# Nanobody substitutions against a Kitasatospora DUF2188 protein

The target is a DUF2188 domain-containing protein from Kitasatospora.

Target sequence: MSDSEHAEHATGYYYVDTLRTLQDNTPIWGVRRPDGSWRMEMGTAEMHVRRDHAERSAGQLNQINNLTPPQV

Starting nanobody, numbered sequentially along the chain like the target: QVQLVESGGGLVQAGGSLKVSCAASGRTSSIQLTAWFRQAPGKEREFVSGILWSGSIDYADSVKGRFTISRDNTKNTVSLQMDSLKPEDTAVYYCAALVSVRDPSGYEETEEYWGQGTQVTVSS

Predicted structure:
Amino acid sequence: MSDSEHAEHATGYYYVDTLRTLQDNTPIWGVRRPDGSWRMEMGTAEMHVRRDHAERSAGQLNQINNLTPPQV
Amino acid sequence: QVQLVESGGGLVQAGGSLKVSCAASGRTSSIQLTAWFRQAPGKEREFVSGILWSGSIDYADSVKGRFTISRDNTKNTVSLQMDSLKPEDTAVYYCAALVSVRDPSGYEETEEYWGQGTQVTVSS
Repeated sequence: MSDSEHAEHATGYYYVDTLRTLQDNTPIWGVRRPDGSWRMEMGTAEMHVRRDHAERSAGQLNQINNLTPPQV
Repeated sequence: QVQLVESGGGLVQAGGSLKVSCAASGRTSSIQLTAWFRQAPGKEREFVSGILWSGSIDYADSVKGRFTISRDNTKNTVSLQMDSLKPEDTAVYYCAALVSVRDPSGYEETEEYWGQGTQVTVSS
């Protein structure tokens, strides 16, 4: 994915977005970095089948990096 | 490429136990996620449980506490132990895997593979 495609997703904080959708429409959740790129672990995109697990990861990353996303 | 073969399905009485297994072959070192789904007649396929390459495990709320997923990396097998089975658990159980295919470009893509399914039937 090009840098310009990641920039369209840049927010300045970590957040959950759909990494991909399986054939049965099950979403697989990833975590976007502040620059909009996908967070990677050991060369592989971080992924979660449950959204709440992805949200926990994004929240912890924001805490560690002193970032304050908009609350809902 | 990855091939997935489910086994271990069968007929069991309510309250009983059954273990289904998913054997993977091919480029198994590139598997990022192995997951179980199930589909009952007239219903949409639903997520049951999954295990990530990191070892992190998820369960659907409807099976949590009754089902246990495990992985044996020496056999390239992911198994689902199903205890306290209910008639509502009757379904074809499918194993699915997400496999990494591009690593060095900084670009992550995954391919999705599915087994043919194994029937689990829970009689009342």

None of these nanobodies has been made or assayed, so every structure and binding effect is a prediction.

## CDR3, CDR1 and the target surface from Arg20 to Val49

Round 1 puts tryptophan in place of Glu111, a CDR3 residue that only grazes the target's Arg20. Taken alone, the variant is predicted to bind less tightly than its parent, the best design so far. It has no reliable pose, and so faint an original contact does not explain the loss.

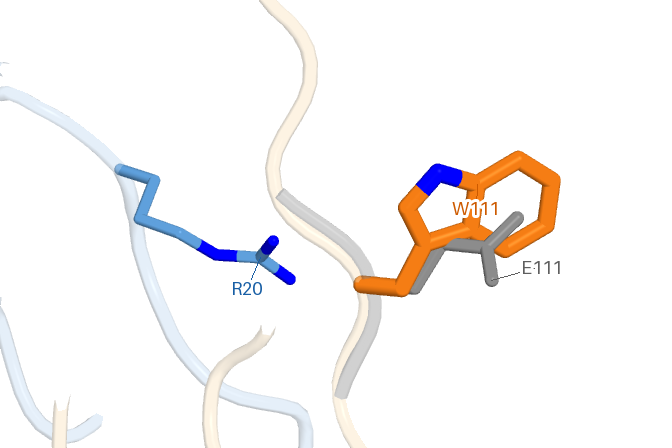
Tryptophan in place of Glu111, overlaid on the parent's pose near Arg20, with the old side chain gray, the new one orange and target residues blue. Here and below, any dashes link polar atoms that lie close in one sampled model; the text counts only contacts that most of the models share.

Round 2 tries phenylalanine in place of Leu98 and proline in place of Glu112, both in CDR3. Leu98 rests on the target's strand residues Arg20, Leu22 and Ile28. Glu112 forms a salt bridge with Arg20, lies against Leu22 and Gln23, and hydrogen-bonds to the Gln23 backbone. As a result of the pair, predicted affinity is lost, and the pose is uncertain. Proline cannot form that salt bridge, though either substitution could be responsible.

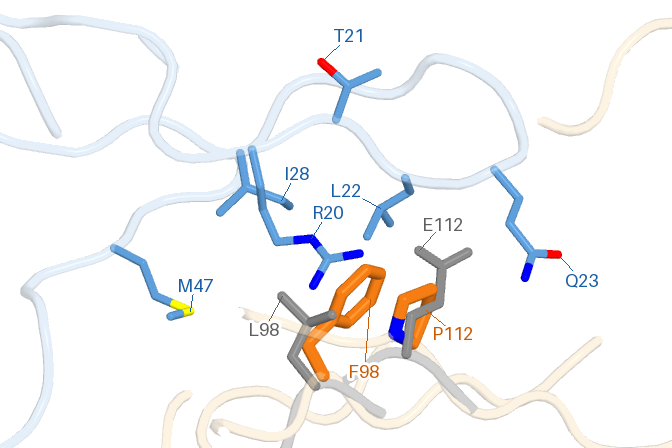
Phenylalanine at 98 and proline at 112, overlaid on the parent's pose near target Arg20, Leu22, Gln23 and Ile28.

Round 3 has isoleucine in place of Gln32, which sits in CDR1 against the target's Thr44 and Met47. The modelled complex holds about as before. Isoleucine keeps both contacts, although Leu98 slips off target Ile28. The glutamine amide seems dispensable.

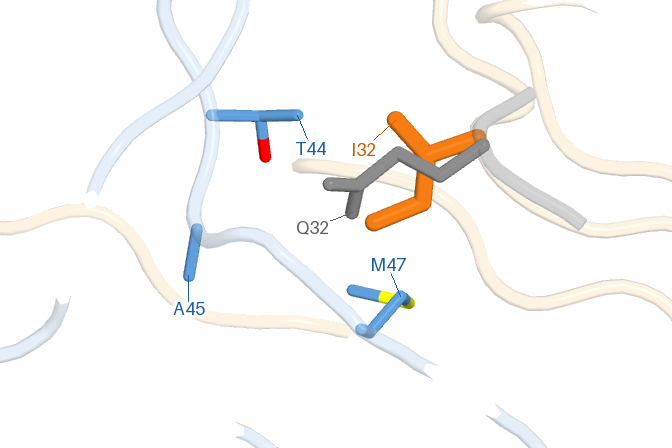
Isoleucine in place of Gln32, beside target Thr44, Ala45 and Met47.

Round 4 combines asparagine in place of Ile57, a CDR2 residue with no lasting target contact, and aspartate in place of Leu98 on the target's strands. The variant is predicted to be a compromised binder and finds no dependable pose. A charge beside target Leu22 and Ile28 is plausibly costly, but its effect is not isolated.

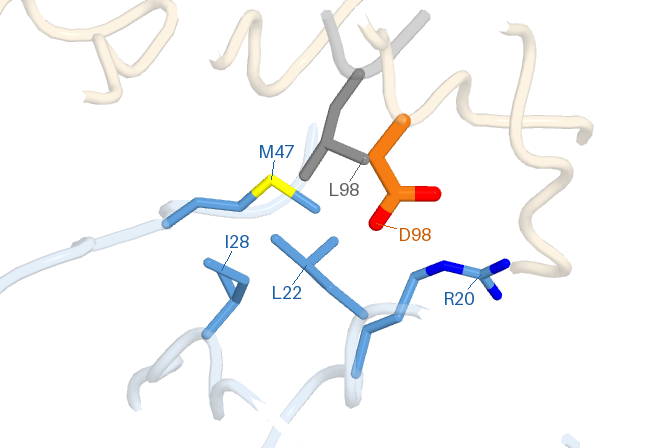
Aspartate in place of Leu98, with target Arg20, Leu22, Ile28 and Met47.

Round 5 tests phenylalanine in place of Leu98 by itself, against the same Arg20, Leu22 and Ile28. The prediction classes it as affinity-reducing, with no trustworthy pose. Both side chains are hydrophobic, so shape probably matters: a flat, rigid ring may fit poorly where leucine fits well.

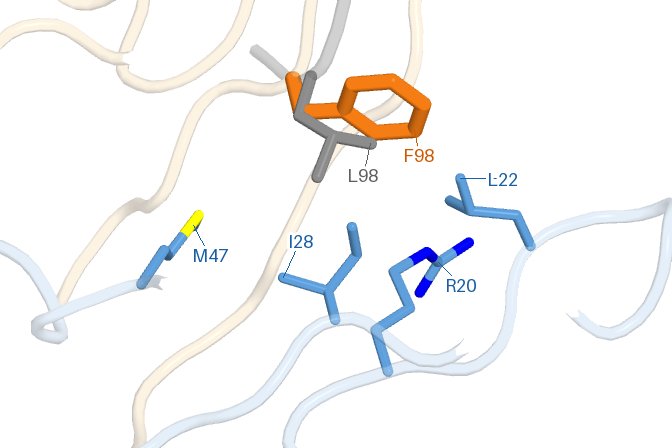
Phenylalanine in place of Leu98, with target Arg20, Leu22, Ile28 and Met47.

Round 6 brings valine in place of Leu33, alanine in place of Ser100 and arginine in place of Glu111. Leu33 in CDR1 touches the target's Val49, Ser100 has no steady partner, and Glu111 brushes Arg20. Together, these are expected to loosen binding relative to the parent. No clear pose emerges. Shorter reach at 33 and a positive charge near Arg20 are both possible causes.

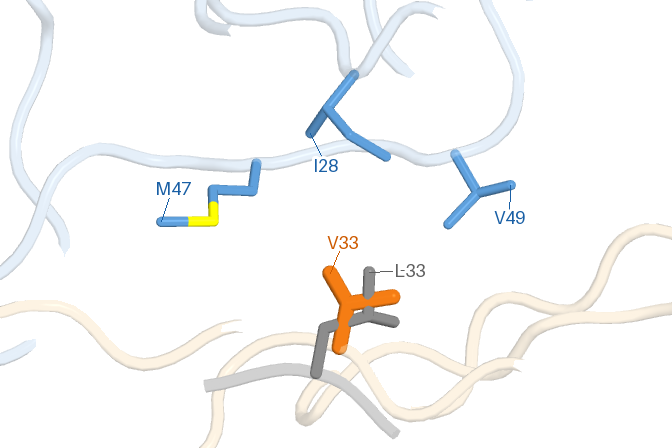
Valine in place of Leu33, with target Ile28, Met47 and Val49.

Round 7 sets glutamine in place of Leu98 and tryptophan in place of Glu112, the residues flanking target Arg20 and Leu22. As a result, computed affinity falls, and the pose is unresolved. Giving up an aliphatic side chain, an acid, or both could account for it.

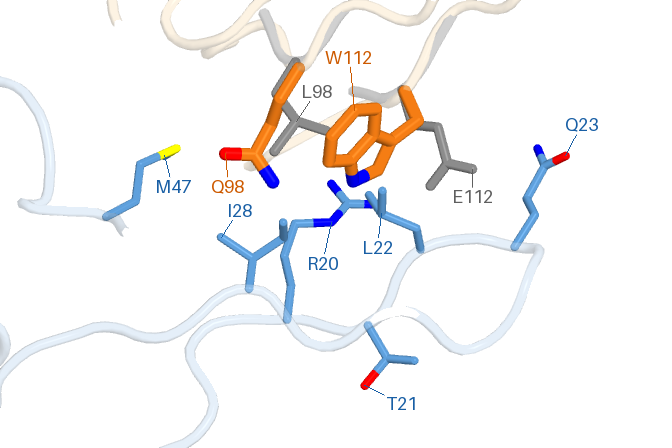
Glutamine at 98 and tryptophan at 112, overlaid on the parent's pose near target Arg20, Leu22, Gln23 and Ile28.

Round 8 uses isoleucine in place of Leu98, over target Arg20, Leu22 and Ile28. The predicted complex stays about as stable. Isoleucine retains Arg20 and Leu22 and trades Ile28 for Met47, suggesting that the site accepts a different branching if size and aliphatic character are kept.

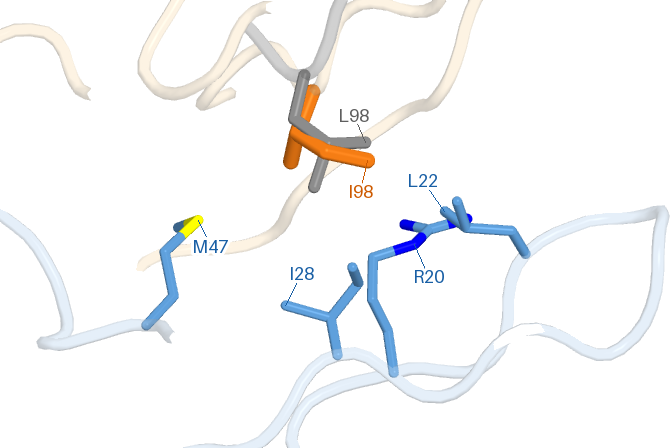
Isoleucine in place of Leu98, with target Arg20, Leu22, Ile28 and Met47.

Round 9 puts phenylalanine in place of Tyr107, which lies in CDR3 and just reaches Glu5 on a target helix. The variant is predicted to bind about as well as the parent. Its pose is unreliable, so this is weak evidence that the hydroxyl is unneeded. The starting design remains the parent.

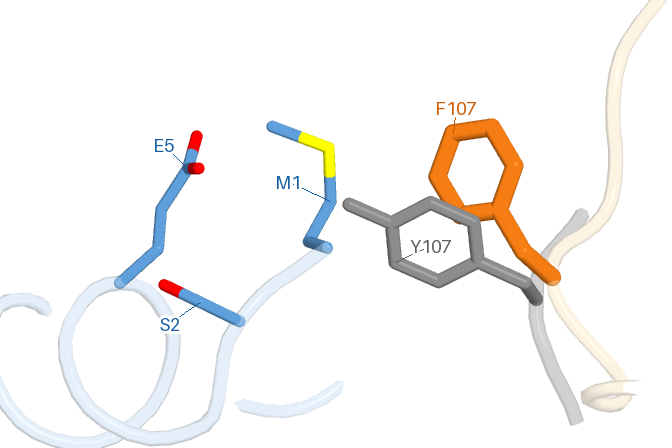
Phenylalanine in place of Tyr107, near target Met1, Ser2 and Glu5.

## CDR2 and the target segment from Glu41 to His53

Round 10 pairs tyrosine in place of Ser54, which has no steady contact from CDR2, with aspartate in place of Glu112, the partner of target Arg20, Leu22 and Gln23. The prediction classes the pair as strongly affinity-enhancing, and it becomes the parent.

Tyr54 now lies on the target's Glu41 and Met42. Asp112 keeps Leu22 and Gln23 and adds a backbone hydrogen bond to Gln23, though the Arg20 salt bridge is absent from this model. The binder's Trp53 gains a hydrogen bond to Thr44, and its framework residues Phe37 and Phe47 reach Val49 and Arg50, respectively. Phe37 and Leu98 leave Leu22, and Leu98 also leaves Ile28. A ring covering unused surface and a shorter acid sitting closer to the backbone could both help, but neither is tested alone.

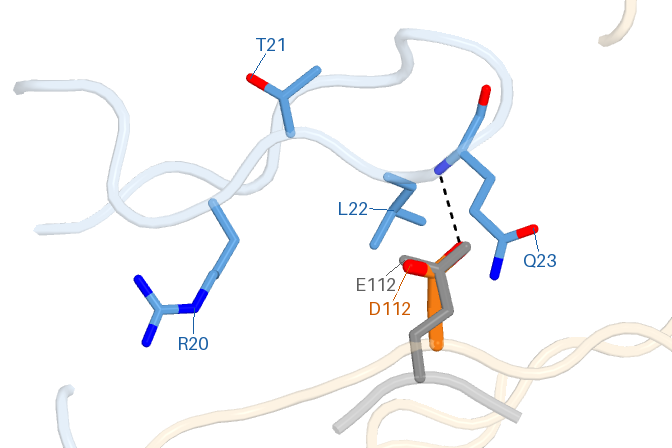
Aspartate in place of Glu112, with target Arg20, Thr21, Leu22 and Gln23.

Round 11 tries glutamine in place of Asp58 and valine in place of Tyr59, both in CDR2. Asp58 hydrogen-bonds to His53 on a target helix, and the Tyr59 backbone bonds to Arg50. This variant is predicted to bind less tightly than the parent. Val59 preserves the backbone bond, while Gln58 exchanges His53 for contact with His48 and bonds to the Met47 and Val49 backbone. The binder's Asp61 also comes near the target's like-charged Asp52. That repulsion or the lost His53 bond may explain the decline.

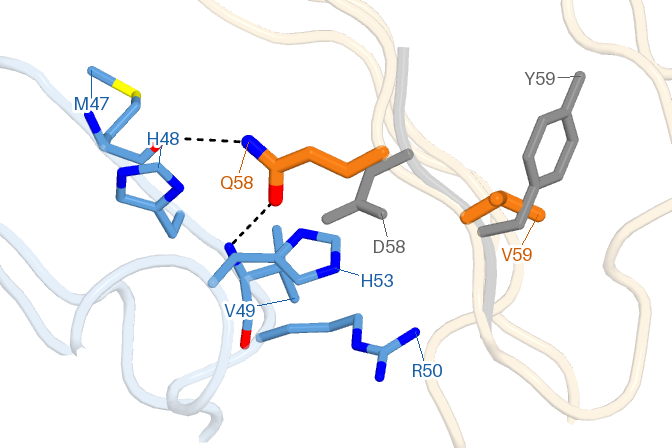
Glutamine at 58 and valine at 59, with target Met47 through Arg50 and His53.

Round 12 has glutamate in place of Asp58, the partner of target His53. As a result, predicted affinity is gained, and the substitution is carried forward. Glu58 keeps the His53 bond, settles against His48, Arg50 and His53, and bonds to the backbone of Val49 and Arg50, although the binder's Phe37 loses Val49. The extra methylene probably lets the carboxylate reach the loop backbone without abandoning the histidine.

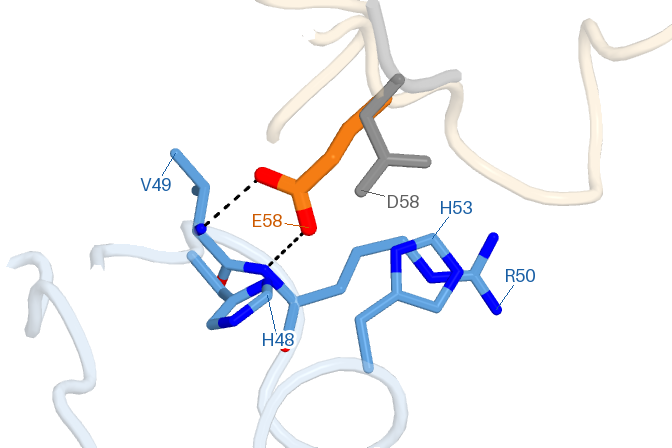
Glutamate in place of Asp58, with target His48, Val49, Arg50 and His53.

Round 13 puts methionine in place of Gln32, which in this parent touches target Thr44. The modelled complex is essentially as strong as before. Met32 keeps Thr44, and the binder's Tyr107 picks up Trp38 and Ala45 without evident benefit. Position 32 again appears tolerant.

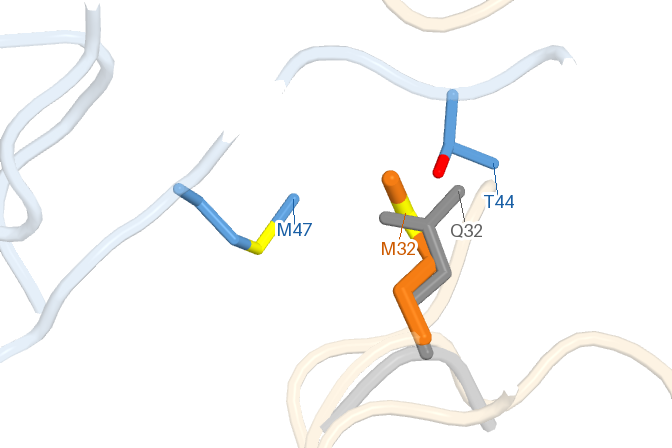
Methionine in place of Gln32, near target Thr44 and Met47.

## CDR2 and CDR3 across the binding face

Round 14 introduces aspartate in place of Glu58, tyrosine in place of Leu98 and asparagine in place of Thr110. Glu58 engages the target from His48 to His53, Leu98 now rests on Arg20 and Met47, and Thr110 in CDR3 hydrogen-bonds to Arg20 through backbone and side chain. The variant is predicted to be a severely compromised binder, without a settled pose. Undoing round 12 and placing a ring at 98 probably both hurt, leaving the effect of Asn110 unknown.

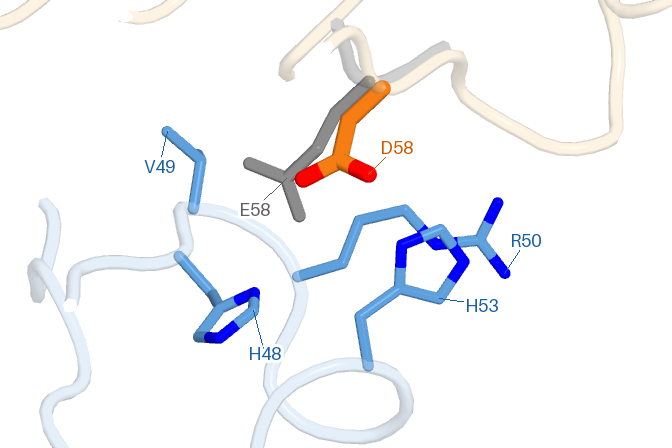
Aspartate in place of Glu58, with target His48, Val49, Arg50 and His53.

Round 15 has serine in place of Leu52, phenylalanine in place of Tyr107 and phenylalanine in place of Asp112. Leu52 in CDR2 touches target Met47, and Tyr107 now touches Met1. Asp112 holds Leu22 and Gln23 and, in this parent, forms a salt bridge with Arg20. The computed verdict is strongly affinity-reducing, with no credible pose. Removing the acid at 112 is a likely contributor, although it is not isolated.

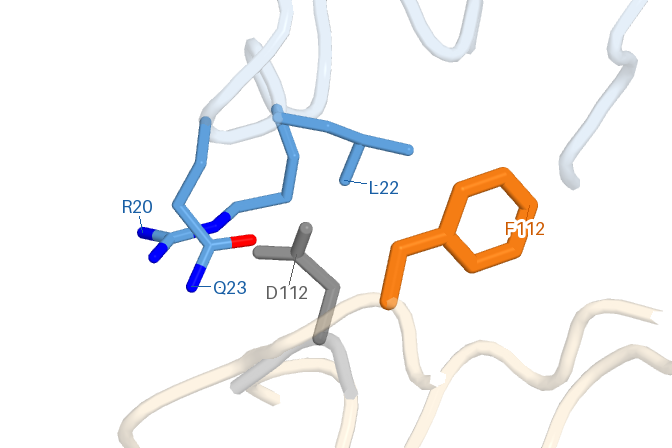
Phenylalanine in place of Asp112, with target Arg20, Leu22 and Gln23.

Round 16 sets glutamine in place of Tyr54, leucine in place of Tyr59 and tryptophan in place of Leu98. These residues meet, respectively, target Glu41 and Met42, Arg50, and Arg20 and Met47. The variant is expected to bind far less tightly than the parent. Gln54 hardly reaches its partners, Leu59 keeps the backbone bond, and Trp98 lies on Arg20, Leu22 and Ile28. Small rearrangements of the binder's Gln32 and Trp53 around Thr44 do not compensate. Lost coverage at 54 and an ill-fitting ring at 98 are both plausible causes.

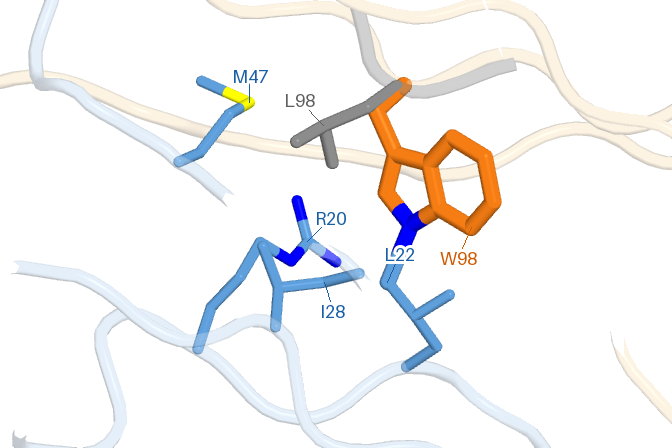
Tryptophan in place of Leu98, with target Arg20, Leu22, Ile28 and Met47.

Round 17 brings glycine in place of Ser30, threonine in place of Leu52 and serine in place of Trp53. Ser30 in CDR1 has no steady contact, Leu52 touches target Met47, and Trp53 lies on Met42 and bonds to Thr44. As a result of the three, predicted affinity rises, and all pass into the new parent.

Gly30 remains uninvolved, while Thr52 and Ser53 only skim Met47 and Thr44. However, the binder's Tyr54 now also reaches Thr44 and bonds to the Met47 backbone, and Glu58 gains contact with Val49. Smaller neighbors may let the tyrosine seat more closely, though no single substitution can be credited.

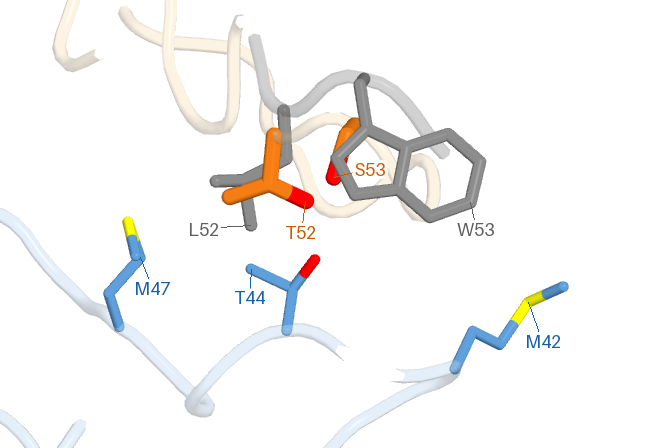
Threonine at 52 and serine at 53, with target Met42, Thr44 and Met47.

Round 18 tries isoleucine in place of Glu58, which bonds to target Val49, Arg50 and His53, and serine in place of Leu98, which rests on Arg20 and Met47. Owing to the pair, the modelled complex weakens sharply and has no dependable pose. Isoleucine cannot make glutamate's hydrogen bonds, and serine offers little nonpolar surface, so both probably contribute.

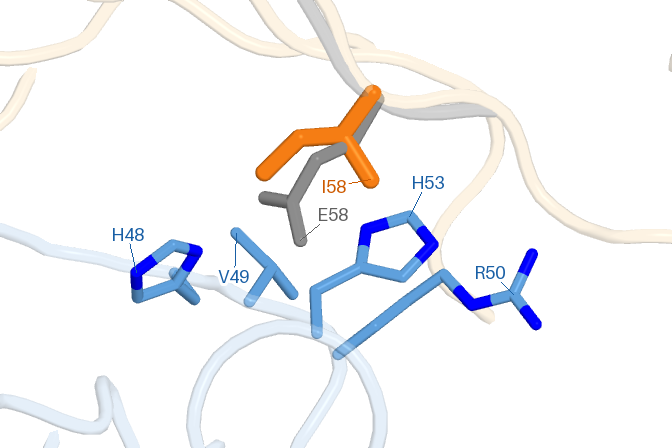
Isoleucine in place of Glu58, overlaid on the parent's pose near target His48, Val49, Arg50 and His53.

Round 19 puts phenylalanine in place of Glu111, still only grazing target Arg20. The variant is predicted to be roughly equivalent to the parent and is not kept. Phe111 touches Arg20 just as lightly. The contacts do not reveal why this ring is tolerated when tryptophan, in a different parent, is not.

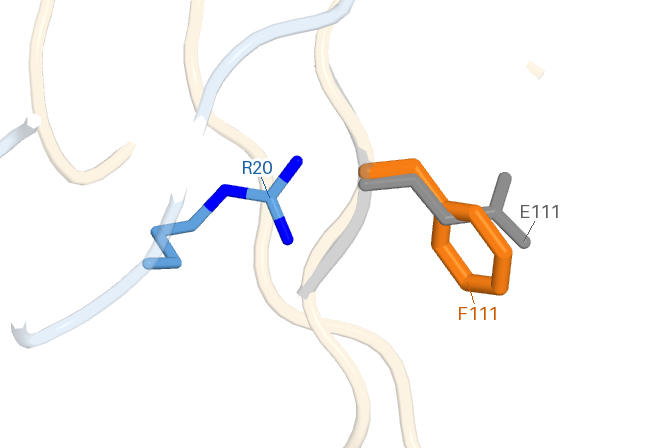
Phenylalanine in place of Glu111, near target Arg20.

## The assembled interface

The best design comes from round 17 and carries Gly30, Thr52, Ser53, Tyr54, Glu58 and Asp112. It is predicted to bind far better than the starting nanobody, with a confidently modelled interface.

Final sequence: QVQLVESGGGLVQAGGSLKVSCAASGRTSGIQLTAWFRQAPGKEREFVSGITSYGSIEYADSVKGRFTISRDNTKNTVSLQMDSLKPEDTAVYYCAALVSVRDPSGYEETEDYWGQGTQVTVSS

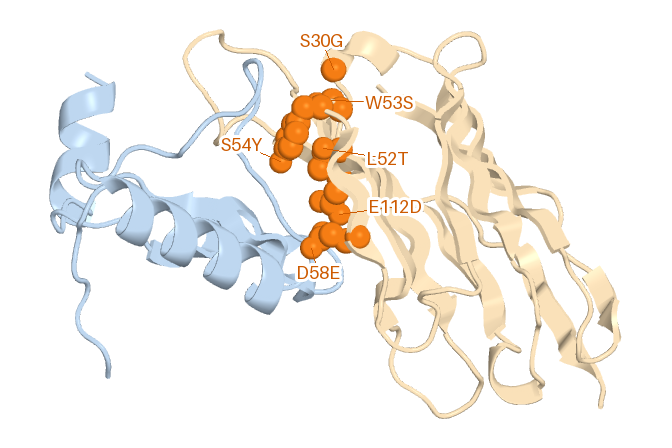
The final complex, with the target pale blue, the binder pale orange and side chains that differ from the start as orange spheres.

The predictions favor a binder that holds two regions of this target. Along the Glu41 to His53 segment, the clearest preference is glutamate at binder position 58, long enough to bond with both the loop backbone and His53. The best combination also has tyrosine at 54 covering Glu41, Met42 and Thr44, with small residues at 52 and 53. The binder's Phe47, Asp61 and Tyr59 backbone support this region at Arg50.

Around target Arg20 to Gln23, the predictions favor a medium-sized aliphatic residue at 98, leucine or isoleucine, and an acid at 112, with aspartate in the best design. The Thr110 backbone bonds to Arg20, while framework residues Phe37 and Trp114 cover Leu22 and Arg45 pairs with target Asp24.

Positions 32, 107 and 111 yield no predicted gain from the residues tried. The models argue against aromatic rings at 98 and tryptophan at 111. On the weaker evidence of combined substitutions, they also disfavor polar residues at 98 and removing the acid at 58 or 112.